# A nanobody against an actinomycete NUDIX hydrolase

The starting design is a nanobody that engages a NUDIX hydrolase from Actinomycetes with all three of its CDR loops. Every structure and every judgment of binding here is predicted by computation, and none has been measured.

Target sequence: MTPHLRPSVRAIVLDENDRILLCRFDFPHPVVPEQSKAVWAAPGGGVEPGEDRLTALRRELREETGLAIVAEPPHVWHQEVVAADVAPGFDGVINDYFLVRTNHFQPRGELTDDQLAAENLAAFRWWQLSEIAAHRGPELFSPRDLTTPLTALLTVGTPDQPVQLGL

Starting nanobody: EVQLVESGGGVVQPGRSLRLSCAASGFNFKNFFMHWVRQAPGKGLEWIGNILNDENIDYNPSLKSLVTISRDDSTNTLYLQMNSLRAEDTAIYYCARDDLLLGYGGLDYWGKGTLVTVSS

The predicted pose of the binder on its target:
């Protein structure tokens, strides 16, 4: 039996100094009263019906960050997450990650502050790898072990096949 | 495979202290919030607290003065110290892993629990 996973695309956006652009998503914690979960994740989102992955990636980057991409970026990571409650109507998500190199910029997309809040997107930040490695929470990164695949990407380069990520 | 095994439960007199342990395996323990939850006979689940590291520990306000949560990442072990135990602390005590994925994850893996009975 094959789980029904929601396809999603994410951009690993690196500036000229190898900082990664991440979005902070805030959600109410489902178990701990009056707490929120906060996760730093690559910009992106779900692939809409009838939309291919490149079209979805361009749309999400424009909407969230204002970044326009022209060339088809390399597909560098693949992650399957089978979990209840991750995406309504699905048994989990597929996250496909694409490498996008650019000059540093201030994220300013097409979505209003209210539209960003409806997507639980609370902030943007450029992170150095060393800052990610030293970060002591309470916000976590997605993937949870972001430093390992990001280190490999920065030191070894684009892989021949997308790297399979864990949670 | 992810496994969580609680230990340290048993019968204890009121007013005494008890330390519970949770041995974790099959995942990178240091990267996850870990939780303690208990269930008294005939009652629902009661969240005790969670921990990521020594800077990120939270407790149920009603239990805050009675419990201390700690962890040892070198031995993959979560701890619950309980003091001044009362009859109402009789419960099965569970450790659980927090599933902090994008979206609305919760506690994805639980131990089988360890029974604590506070009795004269």
């Amino acid at each position: 039996m094959t789980p029904h996973l929601r396809p999603s695309v994410r951009a690993i956006v690196l500036d000229e100094n190898d900082r990664i652009l991440l979005c902070r998503f805030d959600f109410p914690h489902p178990v701990v009263p009056e707490q929120s979960k906060a996760v730093w994740a690559a910009p992106g989102g779900g692939v809409e019906p009838g939309e291919d992955r490149l079209t979805a990636l361009r749309r999400e980057l424009r909407e969230e960050t204002g970044l326009a991409i022209v060339a088809e970026p390399p597909h560098v990571w693949h992650q399957e997450v089978v979990a209840a409650d991750v995406a309504p109507g699905f048994d989990g998500v597929i996250n496909d990650y694409f490498l996008v190199r650019t000059n540093h910029f201030q994220p300013r997309g097409e979505l209003t502050d209210d539209q960003l809040a409806a997507e639980n997107l609370a902030a943007f930040r450029w992170w150095q790898l060393s800052e990610i490695a030293a970060h002591r929470g309470p916000e976590l990164f997605s993937p949870r072990d972001l430093t390992t695949p990001l280190t490999a990407l920065l030191t070894v380069g684009t892989p021949d096949q997308p790297v399979q990520l864990g949670l | 495979e992810v496994q969580l095994v609680e230990s340290g439960g048993g019968v204890v007199q009121p007013g005494r202290s008890l330390r519970l342990s949770c041995a974790a395996s099959g995942f990178n323990f240091k990267n996850f919030f870990m939780h303690w939850v208990r269930q008294a006979p005939g009652k629902g689940l009661e969240w005790i607290g969670n921990i990521l590291n020594d800077e990120n520990i939270d407790y149920n306000p009603s239990l805050k003065s009675l419990v201390t949560i700690s962890r040892d990442d070198s031995t993959n072990t979560l701890y619950l110290q309980m003091n001044s135990l009362r009859a109402e602390d009789t419960a099965i005590y569970y450790c659980a892993r927090d599933d902090l994925l994008l979206g609305y994850g919760g506690l994805d893996y639980w131990g089988k629990g360890t029974l604590v009975t506070v009795s004269s």

Residues are numbered sequentially along each chain, without an antibody numbering scheme. In CDR1, Asn31 rests on target Arg144, and Phe33 on target Pro138 and Leu140. CDR2 gathers around target Arg136: Asp54 and Glu55 form salt bridges with its side chain, while Asn53 and Asn56 hydrogen-bond to its backbone. CDR3 spreads Leu100, Leu101 and Leu102 over a largely nonpolar surface that includes target strand residues Val39, Ala41 and Val81. The nanobody's framework Trp47 meets a target loop at Val31 and Val32.

Each candidate is made from, and compared with, the best design so far, called the reference. All mutations are in the nanobody.

## Lys30 to Arg and Leu101 to Val

With Lys30 to Arg and Leu101 to Val, the candidate is more likely to bind, by the model. Position 30 has no stable target contact before or after. The shorter Val101 keeps target Val81 but gives up Leu167, and neighbouring Leu100 shifts from target Leu140 to Val39. CDR3 may settle better, although neither mutation can be credited alone. Both are carried forward.

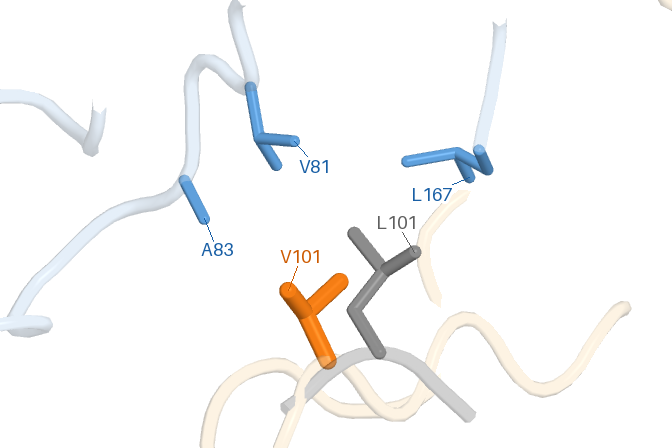
Leu101 to Val near target Val81, Ala83 and Leu167, with the old side chain gray, the new one orange and target residues blue. In every panel, a dashed line is a polar contact in that particular model; the text goes by what most predictions agree on, which may be fewer bonds.

## Asp54 to Tyr and Leu100 to Phe

Asp54 to Tyr with Leu100 to Phe makes binding far less likely in the model, which finds no reliable pose. In the reference, Asp54 pairs with target Arg136, while Leu100 lies against target Lys37 and Val39 and bonds through its backbone to target Arg144. Tyrosine lacks the charge, and a rigid phenyl ring may not fit the leucine's place.

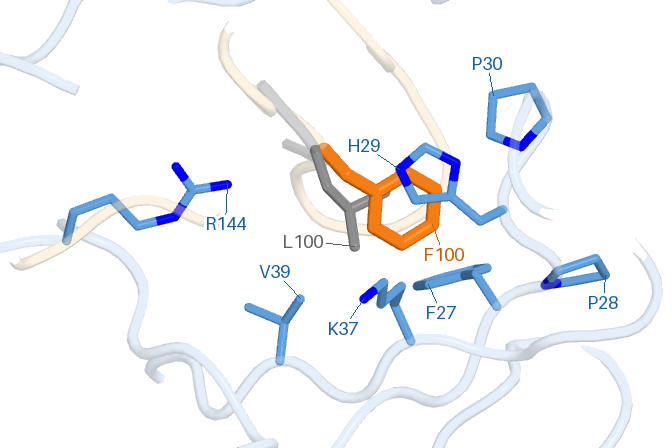
Leu100 to Phe among target residues including Phe27, Lys37, Val39 and Arg144.

## Asp54 to Ile and Asn56 to Ser

The candidate carrying Asp54 to Ile and Asn56 to Ser is predicted to be much less likely to bind, and its placement is uncertain. Isoleucine cannot form the salt bridge to target Arg136. Serine may be too short to replace Asn56, which bonds to that arginine's backbone and rests on target Pro138.

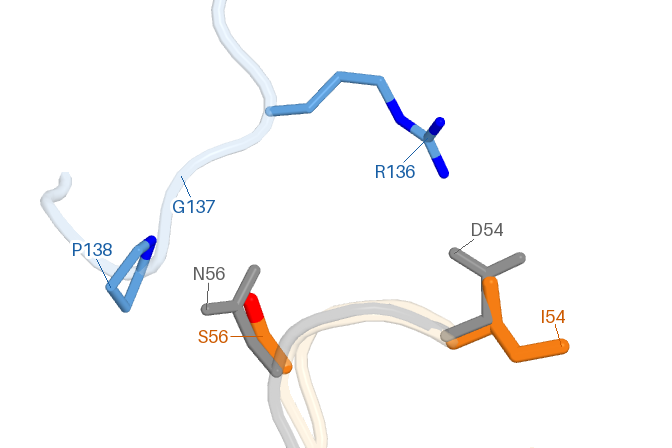
Asn56 to Ser and Asp54 to Ile beside target Arg136, Gly137 and Pro138.

## Phe33 to Val and Asp99 to Ser

Combining Phe33 to Val with Asp99 to Ser sharply lowers the modelled likelihood of binding, leaving no dependable pose. Phe33 covers target Leu140 in the reference, whereas Asp99 only grazes target Arg144 and Leu167. Loss of the aromatic surface is a plausible cause, but the pair does not isolate it.

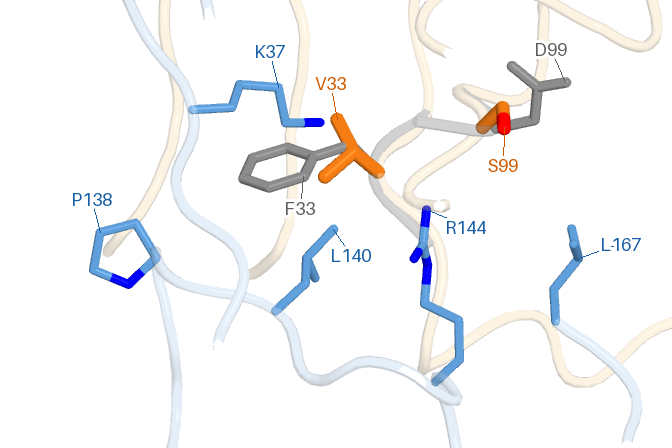
Phe33 to Val and Asp99 to Ser, laid onto the earlier pose, near target Leu140, Arg144 and Leu167.

## Leu52 to Phe and Asn56 to Val

After Leu52 to Phe and Asn56 to Val, the model finds binding far less likely and cannot place the nanobody with confidence. Phenylalanine may crowd the spot where Leu52 meets target Leu140. Valine lacks the amide through which Asn56 bonds to the backbone of target Arg136.

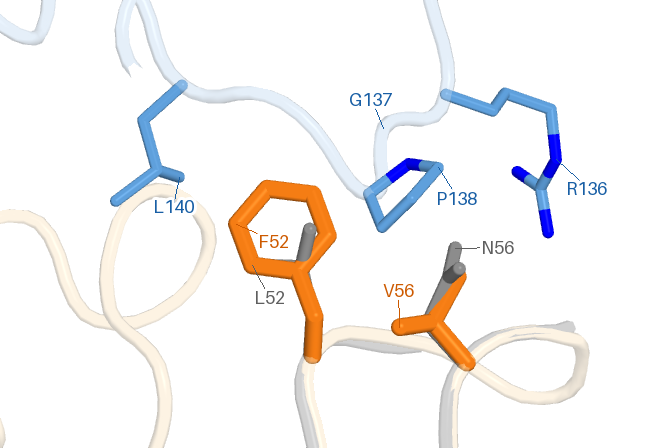
Asn56 to Val and Leu52 to Phe, laid onto the earlier pose, near target Arg136, Pro138 and Leu140.

## Leu102 to Phe

Leu102 to Phe leaves the candidate about as likely to bind as the reference, by the model. Leucine touches target Phe25, Val39 and Ala41; the ring trades Val39 for target Arg10, Phe27 and Ser142. Nanobody Leu100 also loses target Val39. The site seems to accept a larger hydrophobic group without net benefit, and leucine stays.

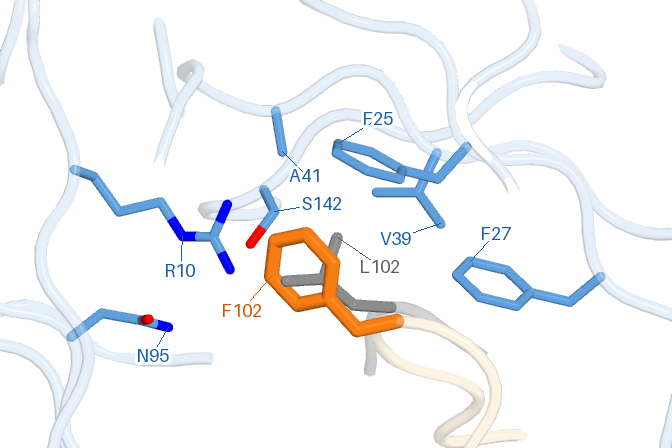
Leu102 to Phe among target residues including Arg10, Phe25, Phe27 and Ala41.

## Gly103 to Leu

By the model, Gly103 to Leu makes the nanobody less likely to bind. Glycine only brushes target Phe27, whereas leucine reaches target Val39, Ala41 and Ser142. However, Leu100 loses its backbone hydrogen bond to target Arg144, and Val101 leaves target Val81. The added side chain appears to make its contacts by displacing other parts of CDR3.

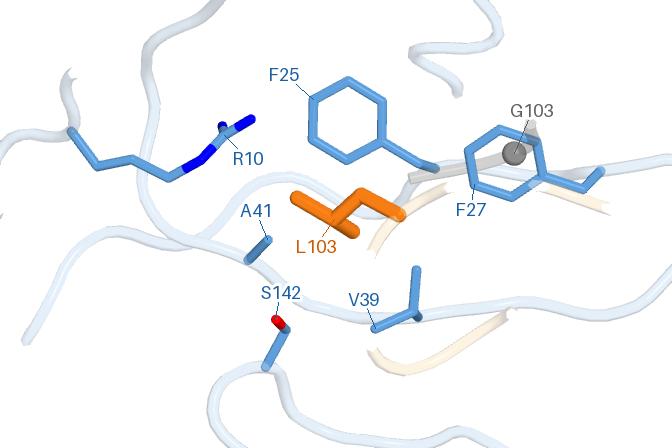
Gly103 to Leu near target Phe27, Val39, Ala41 and Ser142, with the old binder laid onto the new pose.

## Asp54 to Gly and Asp58 to Met

Asp54 to Gly together with Asp58 to Met lowers the predicted likelihood of binding. Methionine settles against target Gln35, which the aspartate hardly reaches, but glycine forfeits the salt bridge to target Arg136. Backbone hydrogen bonds to target Lys37 and Arg144 also rearrange. The new contacts may not repay the lost charge pairing.

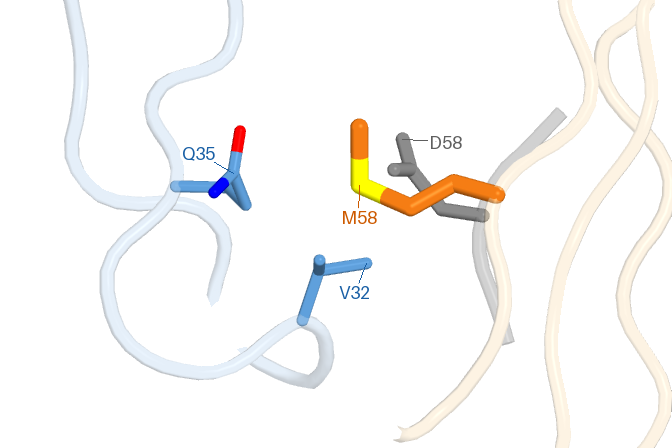
Asp58 to Met beside target Val32 and Gln35.

## Glu55 to Trp and Gly103 to Trp

With Glu55 to Trp and Gly103 to Trp, binding is much less likely in the model, and no trustworthy pose emerges. Glu55 normally lies along target Arg136 and pairs with its charge, which an indole cannot do. Position 103, near target Phe27, takes on bulk that CDR3 may be unable to accommodate.

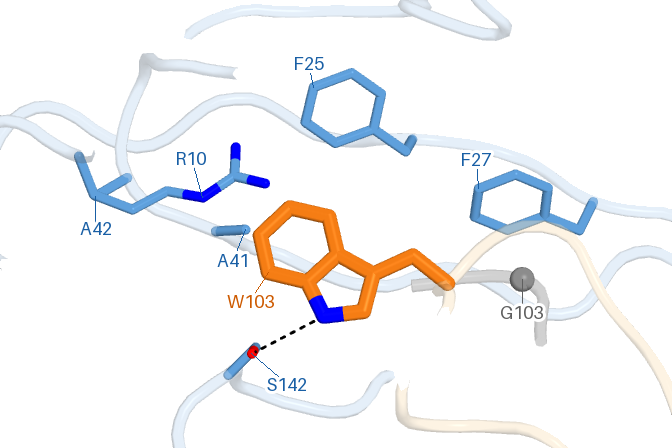
Gly103 to Trp near target Arg10, Phe25, Phe27 and Ala41.

## Leu52 to Ile and Asp54 to Leu

Leu52 to Ile and Asp54 to Leu yield a candidate that the model considers far less likely to bind, with no well-defined placement. Isoleucine branches closer to the backbone and may meet target Leu140 differently. Leucine at 54 resembles aspartate in shape but offers target Arg136 no charge.

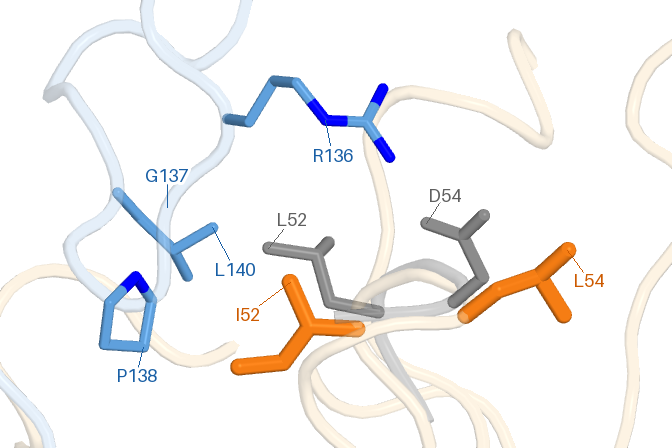
Leu52 to Ile and Asp54 to Leu, laid onto the earlier pose, near target Arg136, Pro138 and Leu140.

## Asn50 to Ser

Asn50 to Ser alone makes predicted binding far less likely and leaves the pose unresolved. The contacts do not explain this, since Asn50 merely skims target His29. Its amide might help to support the nanobody's own loops.

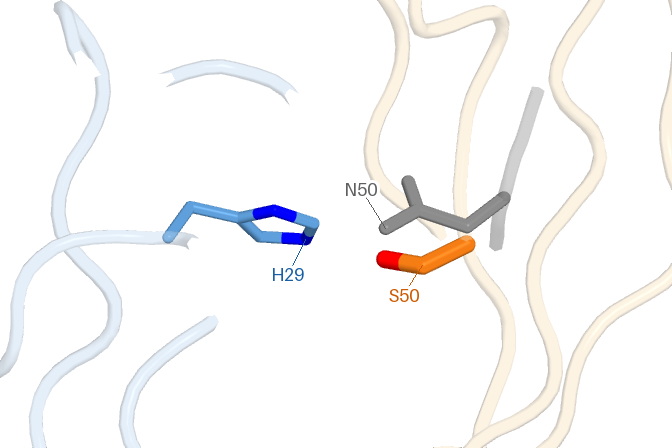
Asn50 to Ser beside target His29.

## Asn31 to Ile and Gly103 to Asn

A candidate with Asn31 to Ile and Gly103 to Asn is less likely to bind, according to the model. Isoleucine keeps target Arg144 and adds Asp145, while Asn103 makes fuller contact with target Phe27. These gains do not account for the decline; losing glycine's backbone freedom might.

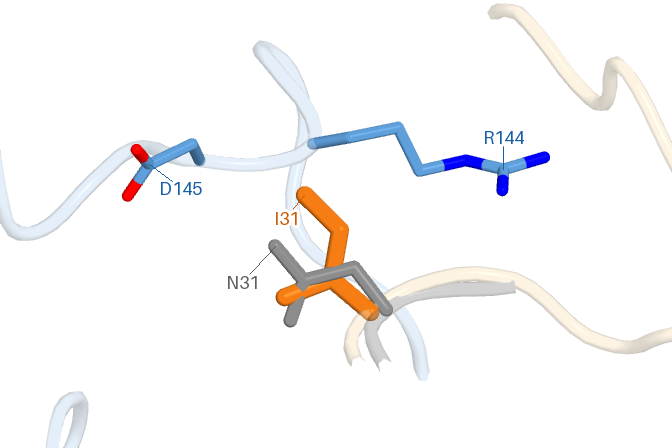
Asn31 to Ile beside target Arg144 and Asp145.

## Asn31 to Leu and Leu100 to Ile

Asn31 to Leu paired with Leu100 to Ile raises the modelled likelihood of binding. Leu31 extends the contact at target Arg144 to Asp145. Ile100 moves from target Lys37 and Val39 to Phe27 and Pro30, keeping its backbone bond to target Arg144. Elsewhere, nanobody Asn50 gains a hydrogen bond to target Gln35, and Asp98 loses a salt bridge to target Lys37. A better nonpolar fit at either position could be responsible. Both mutations enter the reference.

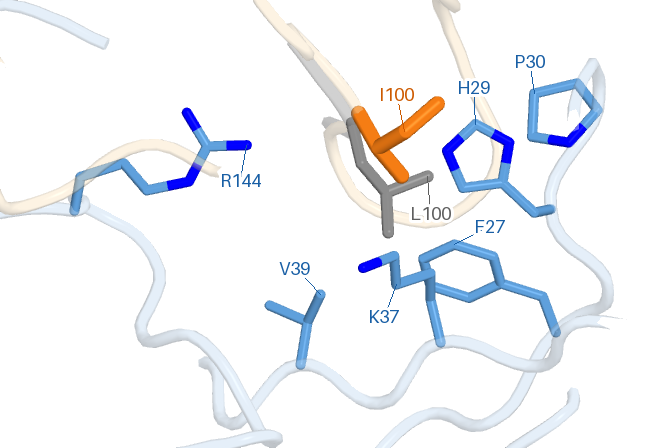
Leu100 to Ile among target residues including Phe27, Pro30, Lys37 and Arg144.

## Glu55 to Trp and Gly106 to Leu

When Glu55 to Trp accompanies Gly106 to Leu, the model finds the nanobody far less likely to bind and places it differently. Tryptophan lies across target Arg136, Gly137 and Pro138, without glutamate's salt bridge. Gly106 lightly touches target Pro30 and Val31, but its replacement finds no lasting partner. Either lost charge or added bulk could upset the original fit.

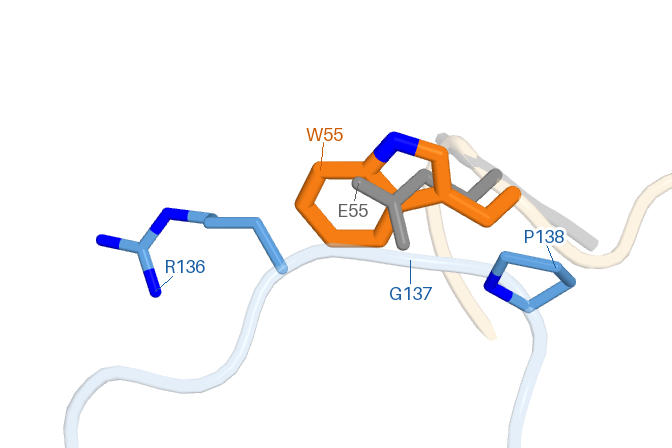
Glu55 to Trp near target Arg136, Gly137 and Pro138, with the old binder laid onto the new pose.

## Gly103 to Leu alongside Leu31 and Ile100

In the present reference, Gly103 to Leu makes binding much less likely by the model. Glycine's faint touch on target Phe27 gives way to packing against target Phe27, Val39 and Ala41, but the nanobody adopts another pose. Again, a side chain here seems to conflict with the way CDR3 sits.

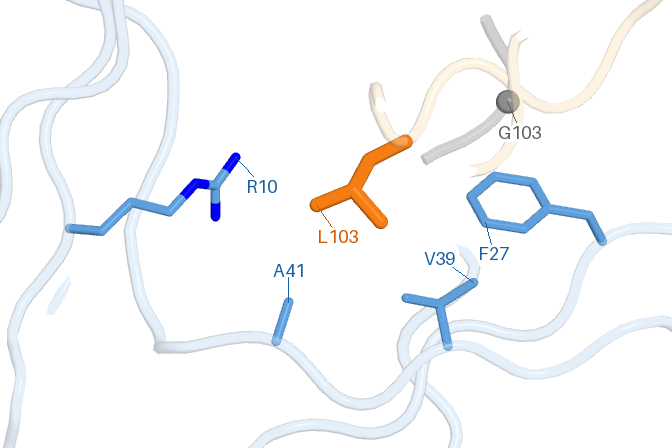
Gly103 to Leu near target Arg10, Phe27, Val39 and Ala41.

## Phe33 to Tyr

Phe33 to Tyr gives a candidate that is more likely to bind, by the model. The ring still lies against target Lys37 and Leu140, and the added hydroxyl bonds to the backbone of target Pro138. Nanobody Leu52 now meets that proline too, while Glu55 loses packing against target Arg136 but keeps its salt bridge. The gain probably comes from adding a hydrogen bond while preserving the ring's fit. Tyr33 is carried forward.

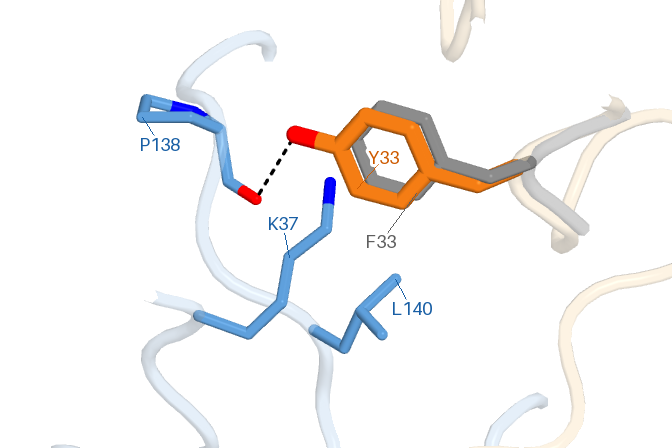
Phe33 to Tyr beside target Lys37, Pro138 and Leu140.

## Leu31 to Trp and Arg97 to Lys

Leu31 to Trp with Arg97 to Lys reduces the predicted likelihood of binding. The partners are unchanged: target Arg144 and Asp145 for position 31, and marginally target Leu167 for position 97. In CDR2, however, Leu52, Asn53 and Asp58 lose contacts with target Pro138, Arg136 and Gln35, respectively, although Glu55 regains its packing. The cost may therefore arise away from the mutated sites.

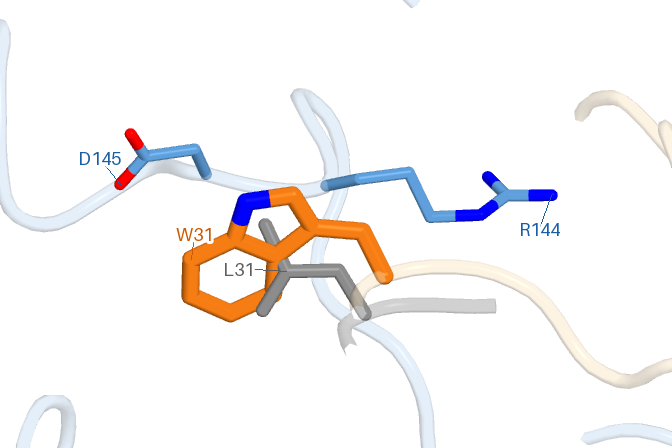
Leu31 to Trp beside target Arg144 and Asp145.

## Leu31 to Asp

With Leu31 to Asp, the nanobody is less likely to bind in the model. Aspartate stays against target Arg144 and bonds to it through the backbone, but forms no salt bridge and loses target Asp145. Nanobody Phe32, Asn50 and Leu52 also lose contacts. Repulsion from target Asp145 may offset any attraction to the arginine.

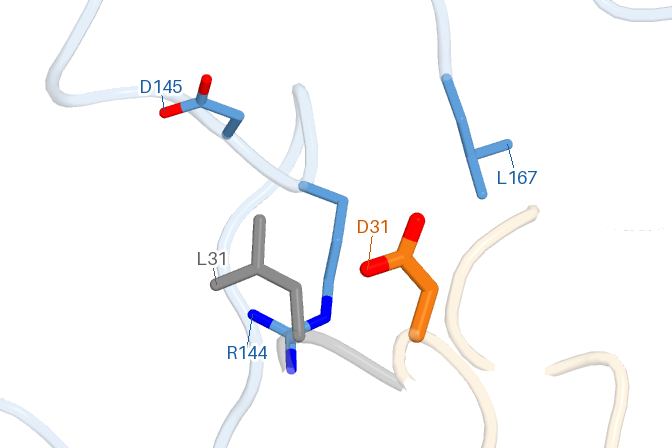
Leu31 to Asp near target Arg144, Asp145 and Leu167.

## The resulting design

The best design combines Lys30 to Arg, Asn31 to Leu, Phe33 to Tyr, Leu100 to Ile and Leu101 to Val. By the model, it is far more likely to bind than the starting nanobody, and its interface is predicted with confidence.

Final nanobody: EVQLVESGGGVVQPGRSLRLSCAASGFNFRLFYMHWVRQAPGKGLEWIGNILNDENIDYNPSLKSLVTISRDDSTNTLYLQMNSLRAEDTAIYYCARDDIVLGYGGLDYWGKGTLVTVSS

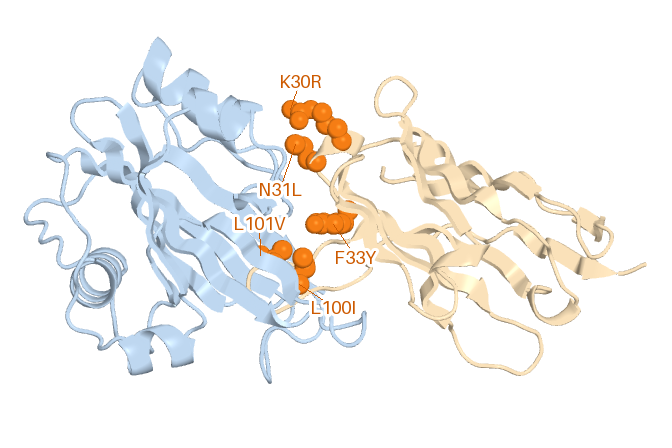
The whole final complex, with the target pale blue, the nanobody pale orange and side chains that differ from the start as orange spheres.

## What this target wants from a binder

Around target Arg136, the predictions favor a polar CDR2: Asp54 and Glu55 for the charge, and Asn53 and Asn56 for the backbone. Every candidate replacing residue 54, 55 or 56 fares worse, though each carries a second mutation. Beside this cluster, Leu52 and Tyr33 cover target Leu140, and tyrosine's advantage over phenylalanine is the only gain traced to a single mutation. Asn50, which ends up bonded to target Gln35, is strongly preferred to serine.

Elsewhere, the predictions favor aliphatic side chains of moderate size: Leu31 against target Arg144 and Asp145, Ile100 against target His29, Pro30 and Lys37, and Leu102 on the target strands, where phenylalanine does about as well. Nanobody Trp47, Tyr104 and Leu107 add nonpolar contacts but remain untested.

The changes to avoid, on these predictions, are removing the CDR2 acids, placing aspartate at position 31 and replacing Gly103 with a bulky residue. A larger side chain often touches more of this target without making modelled binding any more likely.